A lone tryptophan lay among the acidic loops of the binding site on the target, a YrhB domain-containing protein from Streptomyces. All structures and changes in binding described here were predicted, and none was measured.

Target sequence: MLNHGEALRVAEALLQQERGPYDPELVIDYENAEIRGGLLIAPFNSPEYLESRDPQDMLLDCWPILVDLKSGKARLGTIEDRQLWQEE

Starting nanobody: QVQLQESGGGLVQAGGSLRLSCAASGTTIEFYLTGWYRQAPGKEREFVAAISRYGETLYADSVKGRFTISRDNAKNTVYLQMNSLKPEDTAVYYCAVGRGRFRSIRDFNYWGQGTQVTVSS

Folding the sequences together gives this model.
């Protein structure tokens, strides 16, 4: 079972693997990463947006990375996963 | 090689309508952020409208309720329907694409050559 630091390293690796040749720099929003229900939920965006929090800097379609703590498997979230990171 | 070709500009009287088209080649715009900017003489280029890959739209306050952005994926074309035109809308209108999975409206990486829209009183 992954601890928080191990899960973040998995998320970082996936993020760089998913970055395409036309994509800007992508970084994990560590301050808003959280563990829920056996998942690490790791938001990400551009360094510019994480610093400014200006909506015009926000990269669109950046759904949090999901890391299953038991299996160690990770994937990018999709809009269909939004209940995993929304307040109940 | 990504190319964007705007069309549909011209001269129109205030209160009139125009529809701008932007035909893309070298990329499939269905998967990318696409938008319109405009630039009036002596002014900075300003954001007008954008549509995300999932169909979410964003508009500048100055055009909300008057302009509508849309996309025809079969024609690989984005449109800007401009209604209730004002002289203040006079500008060169540029189509833009953010090729890449993750882009902001400040980070378009491909631009068209522009089409002139002139609104007379």
């Amino acid at each position: 079972m992954l601890n928080h630091g191990e899960a973040l390293r998995v998320a970082e690796a996936l993020l760089q693997q998913e970055r395409g040749p036309y994509d800007p720099e992508l970084v994990i929003d560590y301050e808003n990463a959280e563990i829920r229900g056996g998942l690490l939920i790791a938001p990400f965006n551009s360094p510019e947006y994480l610093e400014s929090r200006d909506p015009q800097d926000m990269l669109l379609d950046c759904w949090p990375i999901l890391v299953d703590l038991k299996s160690g498997k990770a994937r990018l979230g999709t809009i269909e996963d939004r209940q995993l990171w929304q307040e109940e | 090689q990504v190319q964007l070709q705007e069309s549909g500009g011209g001269l129109v009287q205030a209160g009139g309508s125009l529809r701008l088209s932007c035909a893309a080649s070298g990329t499939t715009i269905e998967f990318y952020l696409t938008g319109w900017y405009r630039q009036a003489p002596g002014k900075e280029r300003e954001f007008v409208a954008a549509i995300s890959r999932y169909g979410e739209t964003l508009y500048a306050d100055s055009v909300k309720g008057r302009f509508t952005i849309s996309r025809d994926n079969a024609k690989n074309t984005v449109y800007l329907q401009m209604n209730s035109l004002k002289p203040e809308d006079t500008a060169v209108y540029y189509c833009a694409v953010g090729r890449g999975r993750f882009r902001s409206i400040r980070d378009f990486n491909y631009w068209g050559q522009g089409t002139q829209v002139t609104v007379s009183s």

Numbering is sequential along each chain, not by an antibody scheme, and residues belong to the binder unless assigned to the target.

Round 1 introduced p.Gly100Thr/p.Phe102Ser into CDR3. Gly100 had grazed target Tyr22 and Asp23, while Phe102 had nestled among target Asp23, Leu26, Phe44, Leu59, Asp61 and Cys62. The pair seemed inconsequential for predicted binding, and the starting design remained the current lead. Ser102 left the pocket, but the binder shifted, bringing Thr100 against target Tyr22, Phe47 against target Gln56, and Leu58 against target Pro55 and Leu60. These gains may have offset the loss.

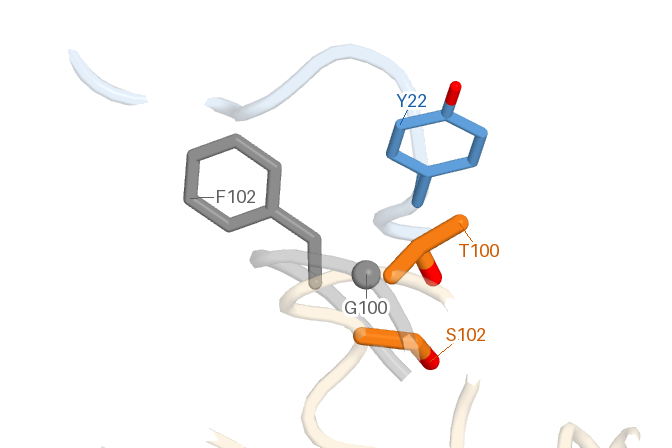
The p.Gly100Thr/p.Phe102Ser edits near target Tyr22, with the old binder superposed on the new pose, old side chains gray, new ones orange and target residues blue. Here and below, any dashes link polar atoms that lie close in one sampled model; some don't hold up in repeat predictions, and the text doesn't count them.

Round 2 made p.Tyr54Ser in CDR2, where the ring had rested on target Asp61 and Trp63. Upon this edit, the modeled complex formed more readily, and the variant became the current lead. Ser54 hydrogen-bonded to target Asp61, suggesting that a short hydroxyl side chain suited this carboxylate better than a bulky ring.

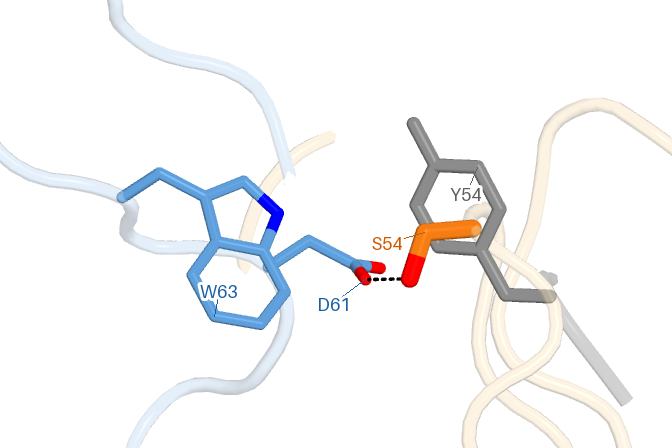
The p.Tyr54Ser edit beside target Asp61 and Trp63.

Round 3 tested p.Gly100Val/p.Arg101Ile. Beside the lightly engaged Gly100, Arg101 had formed a salt bridge with target Glu18 and a backbone hydrogen bond to target Asp23. Predicted affinity came out far behind that of the current lead. No reliable binding arrangement emerged, and either the lost charge or two branched side chains constraining the loop could have been responsible.

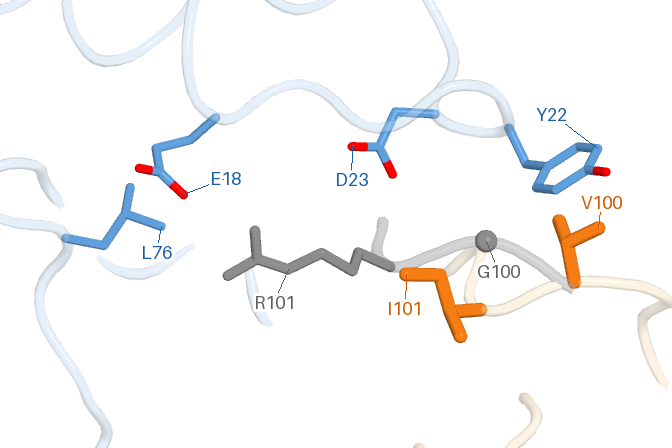
The p.Gly100Val/p.Arg101Ile edits with target Glu18, Tyr22 and Asp23.

Round 4, p.Ser54Arg/p.Arg101Asn, replaced the respective partners of target Asp61 and Glu18. In silico, the pair sharply lowered affinity. The binder could not be placed with confidence, and although both variants lacking Arg101 had fared badly, neither isolated its role.

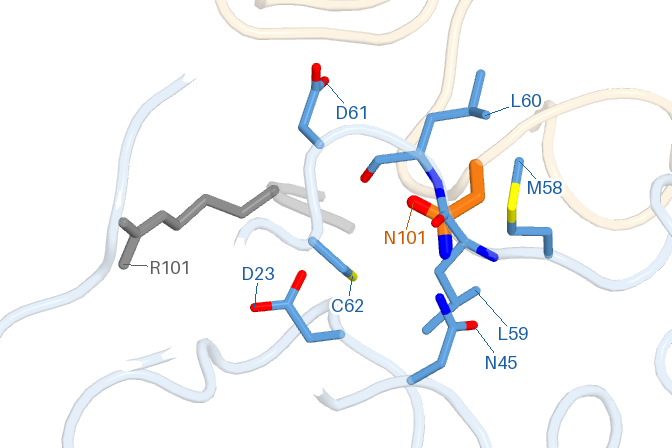
The p.Arg101Asn edit, superposed on the earlier pose, near target Asp23, Leu59 and Asp61.

Round 5 applied p.Ser54Pro to the serine that bonded to target Asp61. The variant was predicted to be less able to bind. Pro54 made no stable contact, and Ser52 lost its packing against target Leu60. Proline has neither a hydroxyl nor a backbone NH to donate, which probably mattered beside an aspartate.

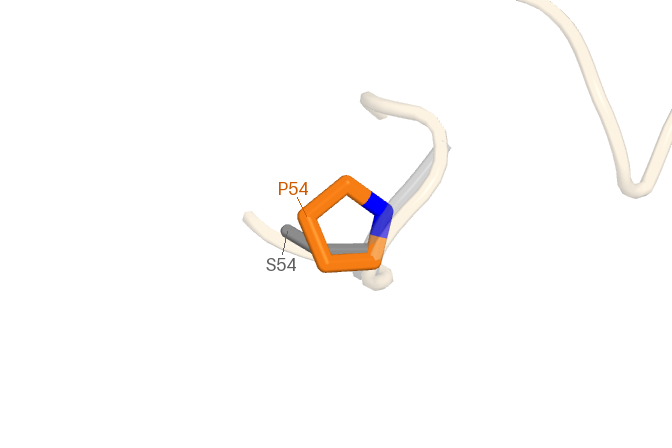
The p.Ser54Pro edit, with the old binder superposed on the new pose.

Round 6 combined p.Arg99Leu/p.Gly100Asn, at CDR3 positions that had only brushed target Tyr22 and, for Gly100, target Asp23. As modeled, the pair appeared to leave binding unaffected and was not retained. Leu99 found no steady partner and Asn100 stayed marginal, while Arg101 moved its salt bridge from target Glu18 to Asp23, perhaps an even exchange.

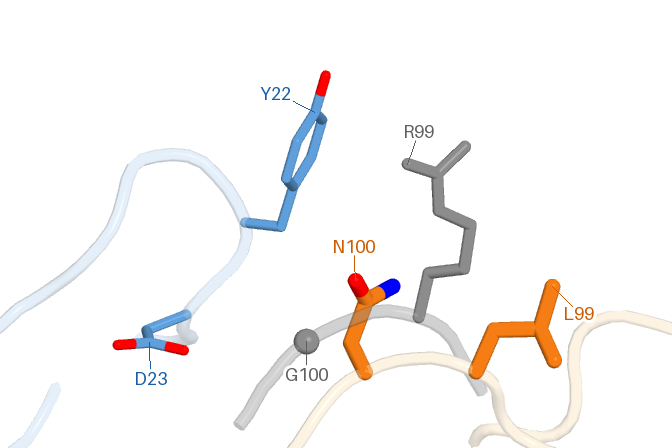
The p.Arg99Leu/p.Gly100Asn edits near target Tyr22 and Asp23.

Round 7 introduced p.Glu56Gln/p.Phe102Tyr. Glu56 in CDR2 had lain against target Trp63 and Ile79, and Phe102 had filled the pocket lined by target Leu26 and Phe44. The pair seemed highly favorable to predicted binding and entered the current lead. Binder Gln56 contacted target Leu60 and Trp63 and hydrogen-bonded to the backbone of target Asp61, while Tyr102 kept the pocket and reached target Pro24. Removing a negative charge near an acidic loop plausibly helped, but the two contributions could not be separated.

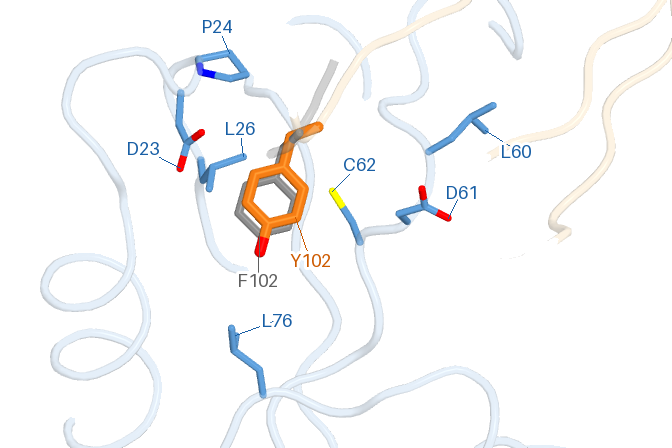
The p.Phe102Tyr edit among target Asp23, Pro24, Leu26, Asp61 and Cys62.

Round 8 made p.Thr28Asp/p.Gly55Pro, at CDR1 and CDR2 positions without stable target contacts. With these edits, the complex was predicted to form more readily, and both were carried forward. Asp28 remained unengaged and Pro55 merely grazed target Ile79, so contacts did not explain the gain. Proline may have stiffened CDR2 in a useful shape.

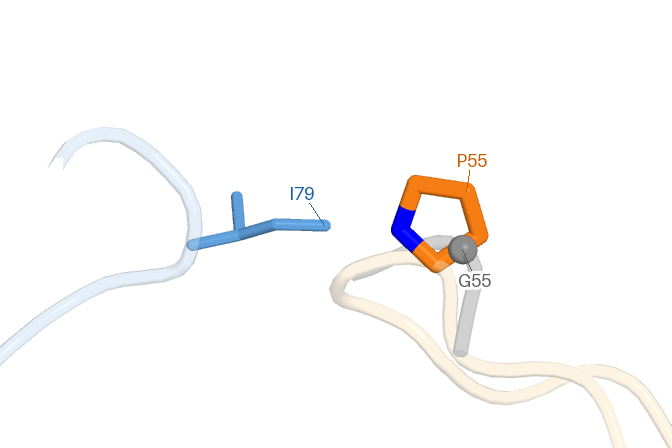
The p.Gly55Pro edit near target Ile79.

Round 9 tested p.Arg103Tyr/p.Ile105Leu in CDR3. Arg103 had hydrogen-bonded to the backbones of target Tyr22 and Leu60, and Ile105 had leaned on target Gln56. Computed affinity fell far behind that of the current lead. Tyr103 kept the main-chain bond to target Leu60, and Leu105 still met target Gln56. The bond to target Tyr22 disappeared, however, and was a possible source of the decline.

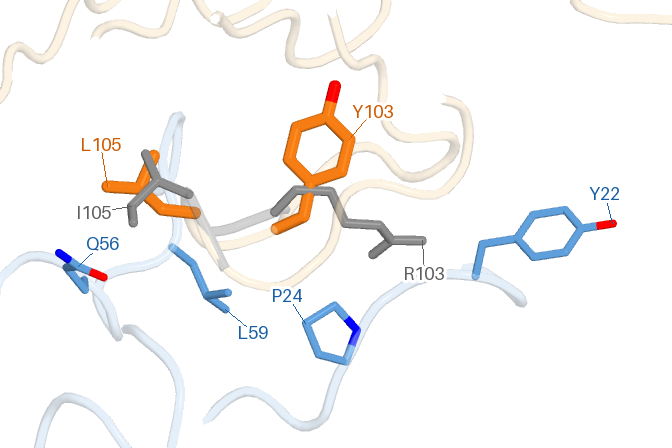
The p.Arg103Tyr/p.Ile105Leu edits with target Tyr22, Pro24, Gln56 and Leu59.

Round 10 examined p.Ser54Gly/p.Ile105Gln. Ser54 by then hydrogen-bonded to target Asp61 and Trp63 and touched target Ile79, while Ile105 rested on target Gln56. In silico, affinity dropped steeply. Gly54 retained only a backbone bond to target Asp61, and Gln105 scarcely reached its partner, so both the missing hydroxyl and weaker nonpolar packing may have contributed.

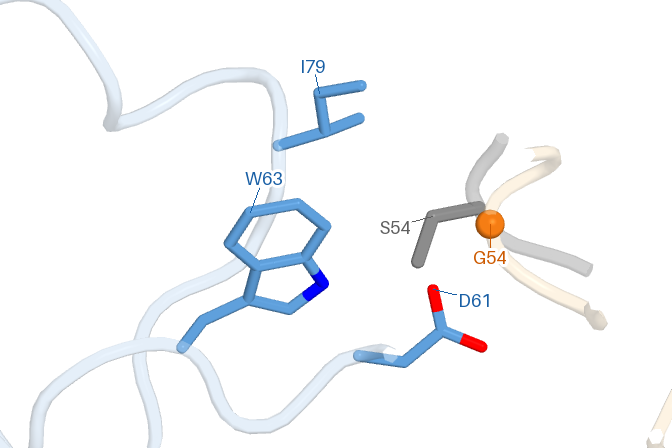
The p.Ser54Gly edit beside target Asp61, Trp63 and Ile79.

Round 11 applied p.Tyr102Asp to the ring seated against target Pro24, Leu26 and Phe44. The edit was expected to leave the nanobody much less able to bind. Asp102 held no stable contact, and Ser54, Arg101 and Arg103 each lost a hydrogen bond. Because serine had been tolerated here in round 1, albeit in another background, repulsion from target Asp23 and Asp61 probably compounded the loss of the ring.

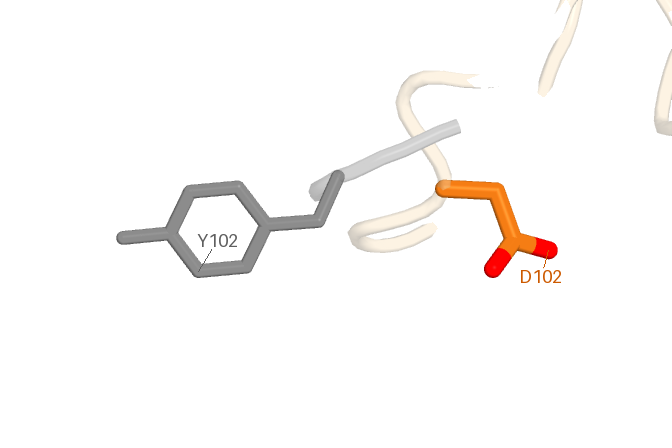
The p.Tyr102Asp edit, with the old binder overlaid on the new pose.

Round 12 combined p.Ser104Gln/p.Arg106Ile in CDR3. Ser104 had sat against target Asp57 and Leu59, and Arg106 had formed salt bridges with target Asp54 and Asp57. In the model, the pair appeared to impair binding severely. No dependable complex emerged, consistent with lost charge pairing, crowding at position 104, or both.

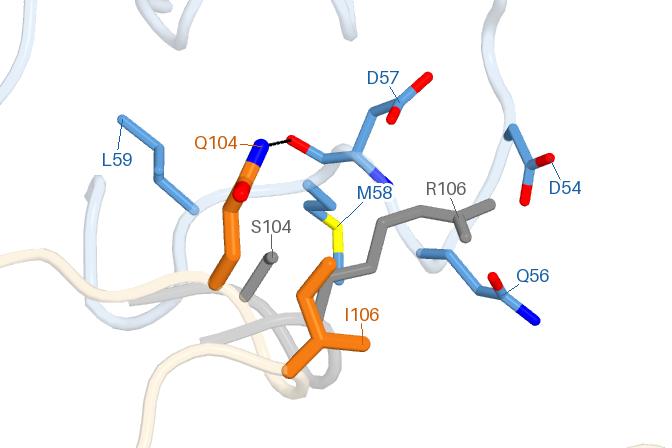
The p.Ser104Gln/p.Arg106Ile edits with target Asp54, Gln56, Asp57 and Leu59.

Round 13 introduced p.Ile105Val/p.Asn109Glu into CDR3, where Ile105 had contacted target Gln56 and Asn109 had lacked a steady partner. The pair seemed favorable to predicted binding and joined the current lead. Val105 preserved the contact, Glu109 made none, and framework Phe47 settled against target Gln56. The smaller valine may have allowed a closer approach, although neither edit was tested alone.

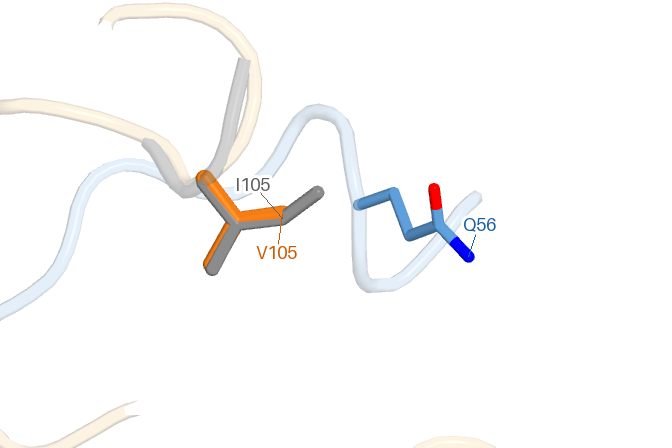
The p.Ile105Val edit beside target Gln56.

Round 14 made p.Ser104Glu, where serine had abutted target Asp57. Upon this edit, the modeled complex formed far less readily. Glu104 found no lasting contact, and Arg106 lost its salt bridge to target Asp54. A longer, negative side chain was probably ill suited to this acidic patch.

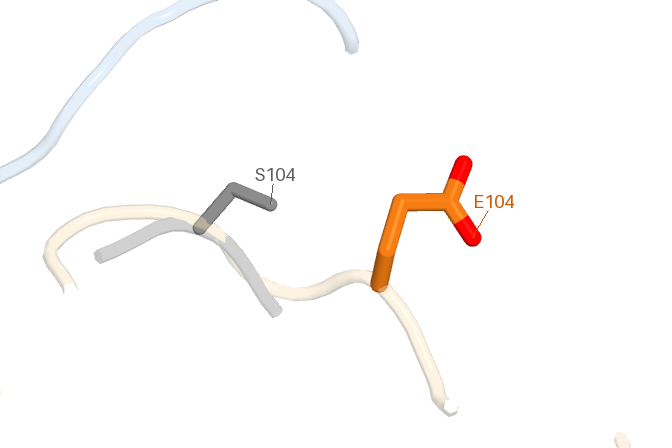
The p.Ser104Glu edit, with the old binder superposed on the new pose.

Round 15 tested p.Ser52Tyr in CDR2, where serine had touched target Leu60 and hydrogen-bonded to target Asp61. Predicted affinity came out far behind that of the current lead. Tyr52 kept both interactions, but Arg53 and Ser54 lost their hydrogen bonds to target Asp61, suggesting that the ring displaced its neighbors.

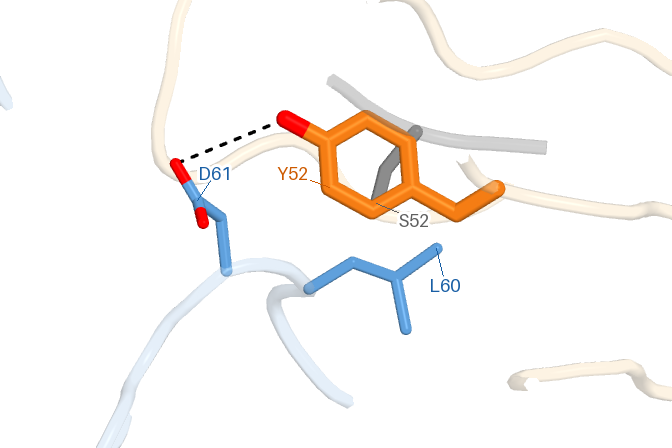
The p.Ser52Tyr edit beside target Leu60 and Asp61.

Round 16 examined p.Ile29Val/p.Thr57Leu, at CDR1 and CDR2 positions with no persistent target contact. In silico, affinity was essentially unaltered, and the pair was not kept. The new residues were equally unengaged, which likely explained the result.

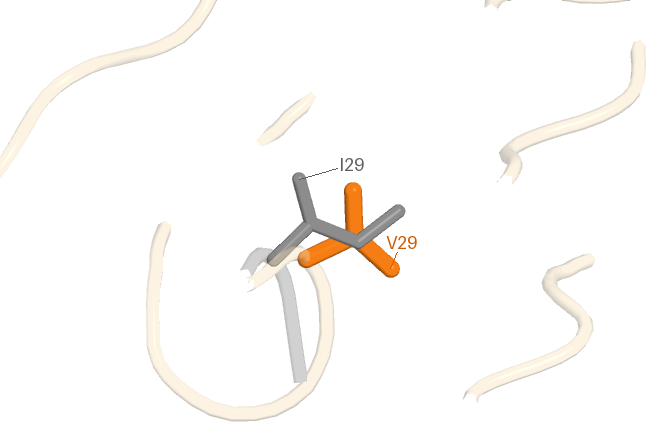
The p.Ile29Val edit, with no target residue close enough to show.

Round 17, p.Tyr102Pro/p.Arg106Tyr, replaced both the pocket ring and the arginine paired with target Asp54 and Asp57. The variant was predicted to be far less able to bind. It had no trustworthy placement, perhaps because two CDR3 anchors were removed together.

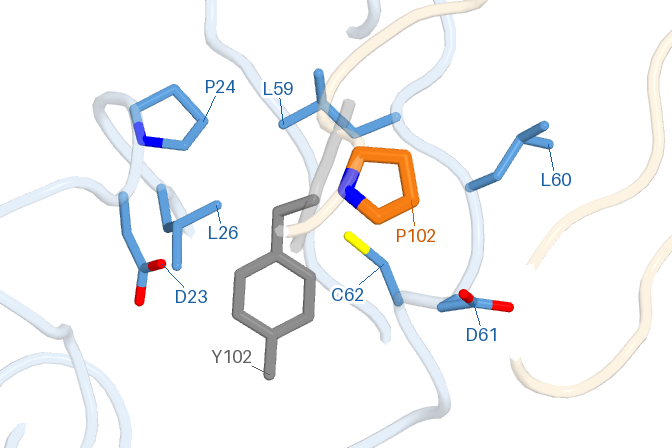
The p.Tyr102Pro edit, overlaid on the earlier pose, near target Asp23, Pro24 and Leu26.

Round 18 combined p.Leu58Asp/p.Tyr102Trp. Leu58 in CDR2 had rested on target Pro55, and Tyr102 had occupied its pocket. As modeled, the pair appeared to impair binding greatly, and the geometry of the complex was uncertain. Tryptophan may have been too large, or aspartate a poor substitute for leucine against an acidic target.

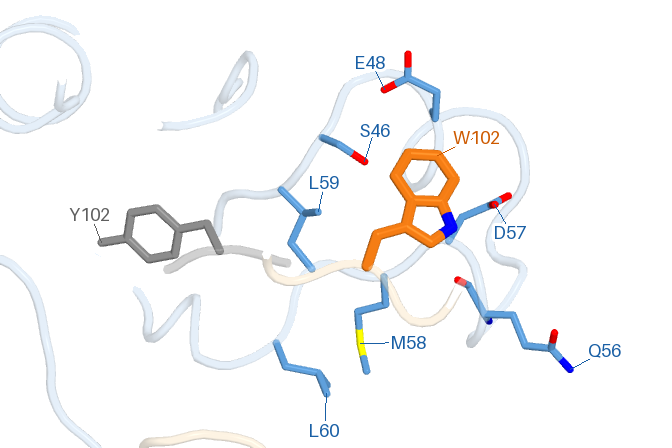
The p.Tyr102Trp edit, superposed on the earlier pose, near target Gln56, Asp57 and Leu59.

Round 19 applied p.Arg53Leu to a CDR2 residue whose backbone had hydrogen-bonded to target Asp61. The edit seemed inconsequential for predicted binding and was not adopted. Leu53 lay against the same aspartate, suggesting that a positive charge was dispensable here.

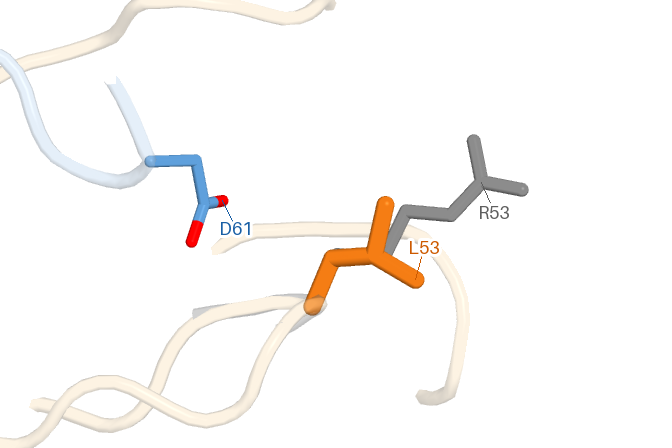
The p.Arg53Leu edit beside target Asp61.

The best design was the one from round 13, which carried p.Thr28Asp/p.Tyr54Ser/p.Gly55Pro/p.Glu56Gln/p.Phe102Tyr/p.Ile105Val/p.Asn109Glu. It was predicted to bind far better than the starting nanobody, with a confidently modeled interface.

Final sequence: QVQLQESGGGLVQAGGSLRLSCAASGTDIEFYLTGWYRQAPGKEREFVAAISRSPQTLYADSVKGRFTISRDNAKNTVYLQMNSLKPEDTAVYYCAVGRGRYRSVRDFEYWGQGTQVTVSS

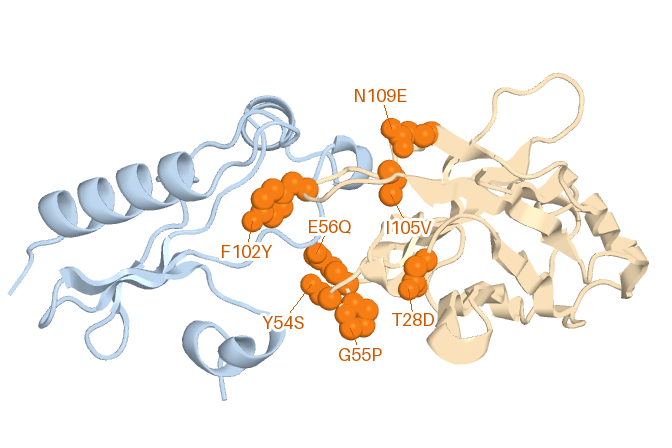
The whole final complex, with the target pale blue, the binder pale orange and side chains that differ from the start as orange spheres.

Overall, the predictions favored a binder that gripped the target's Leu60 to Trp63 loop with both CDR2 and CDR3. In CDR2, they favored small hydroxyl side chains at 52 and 54 to bond with target Asp61, alongside proline at 55 and neutral glutamine at 56. In CDR3, they favored tyrosine in the pocket at 102, serine at 104 and a compact nonpolar residue at 105. The preferred designs also kept arginines at 101 and 106 facing target carboxylates, and at 103 bonding to the target backbone. Support for those arginines and for the choices at 55, 56 and 105 came only from combined edits, as did the preference for tyrosine over phenylalanine. Positions 29, 53, 57, 99 and 100 tolerated some change. The predictions disfavored acidic residues at 102 or 104, a bulky ring at 52 or 54, and proline at 54.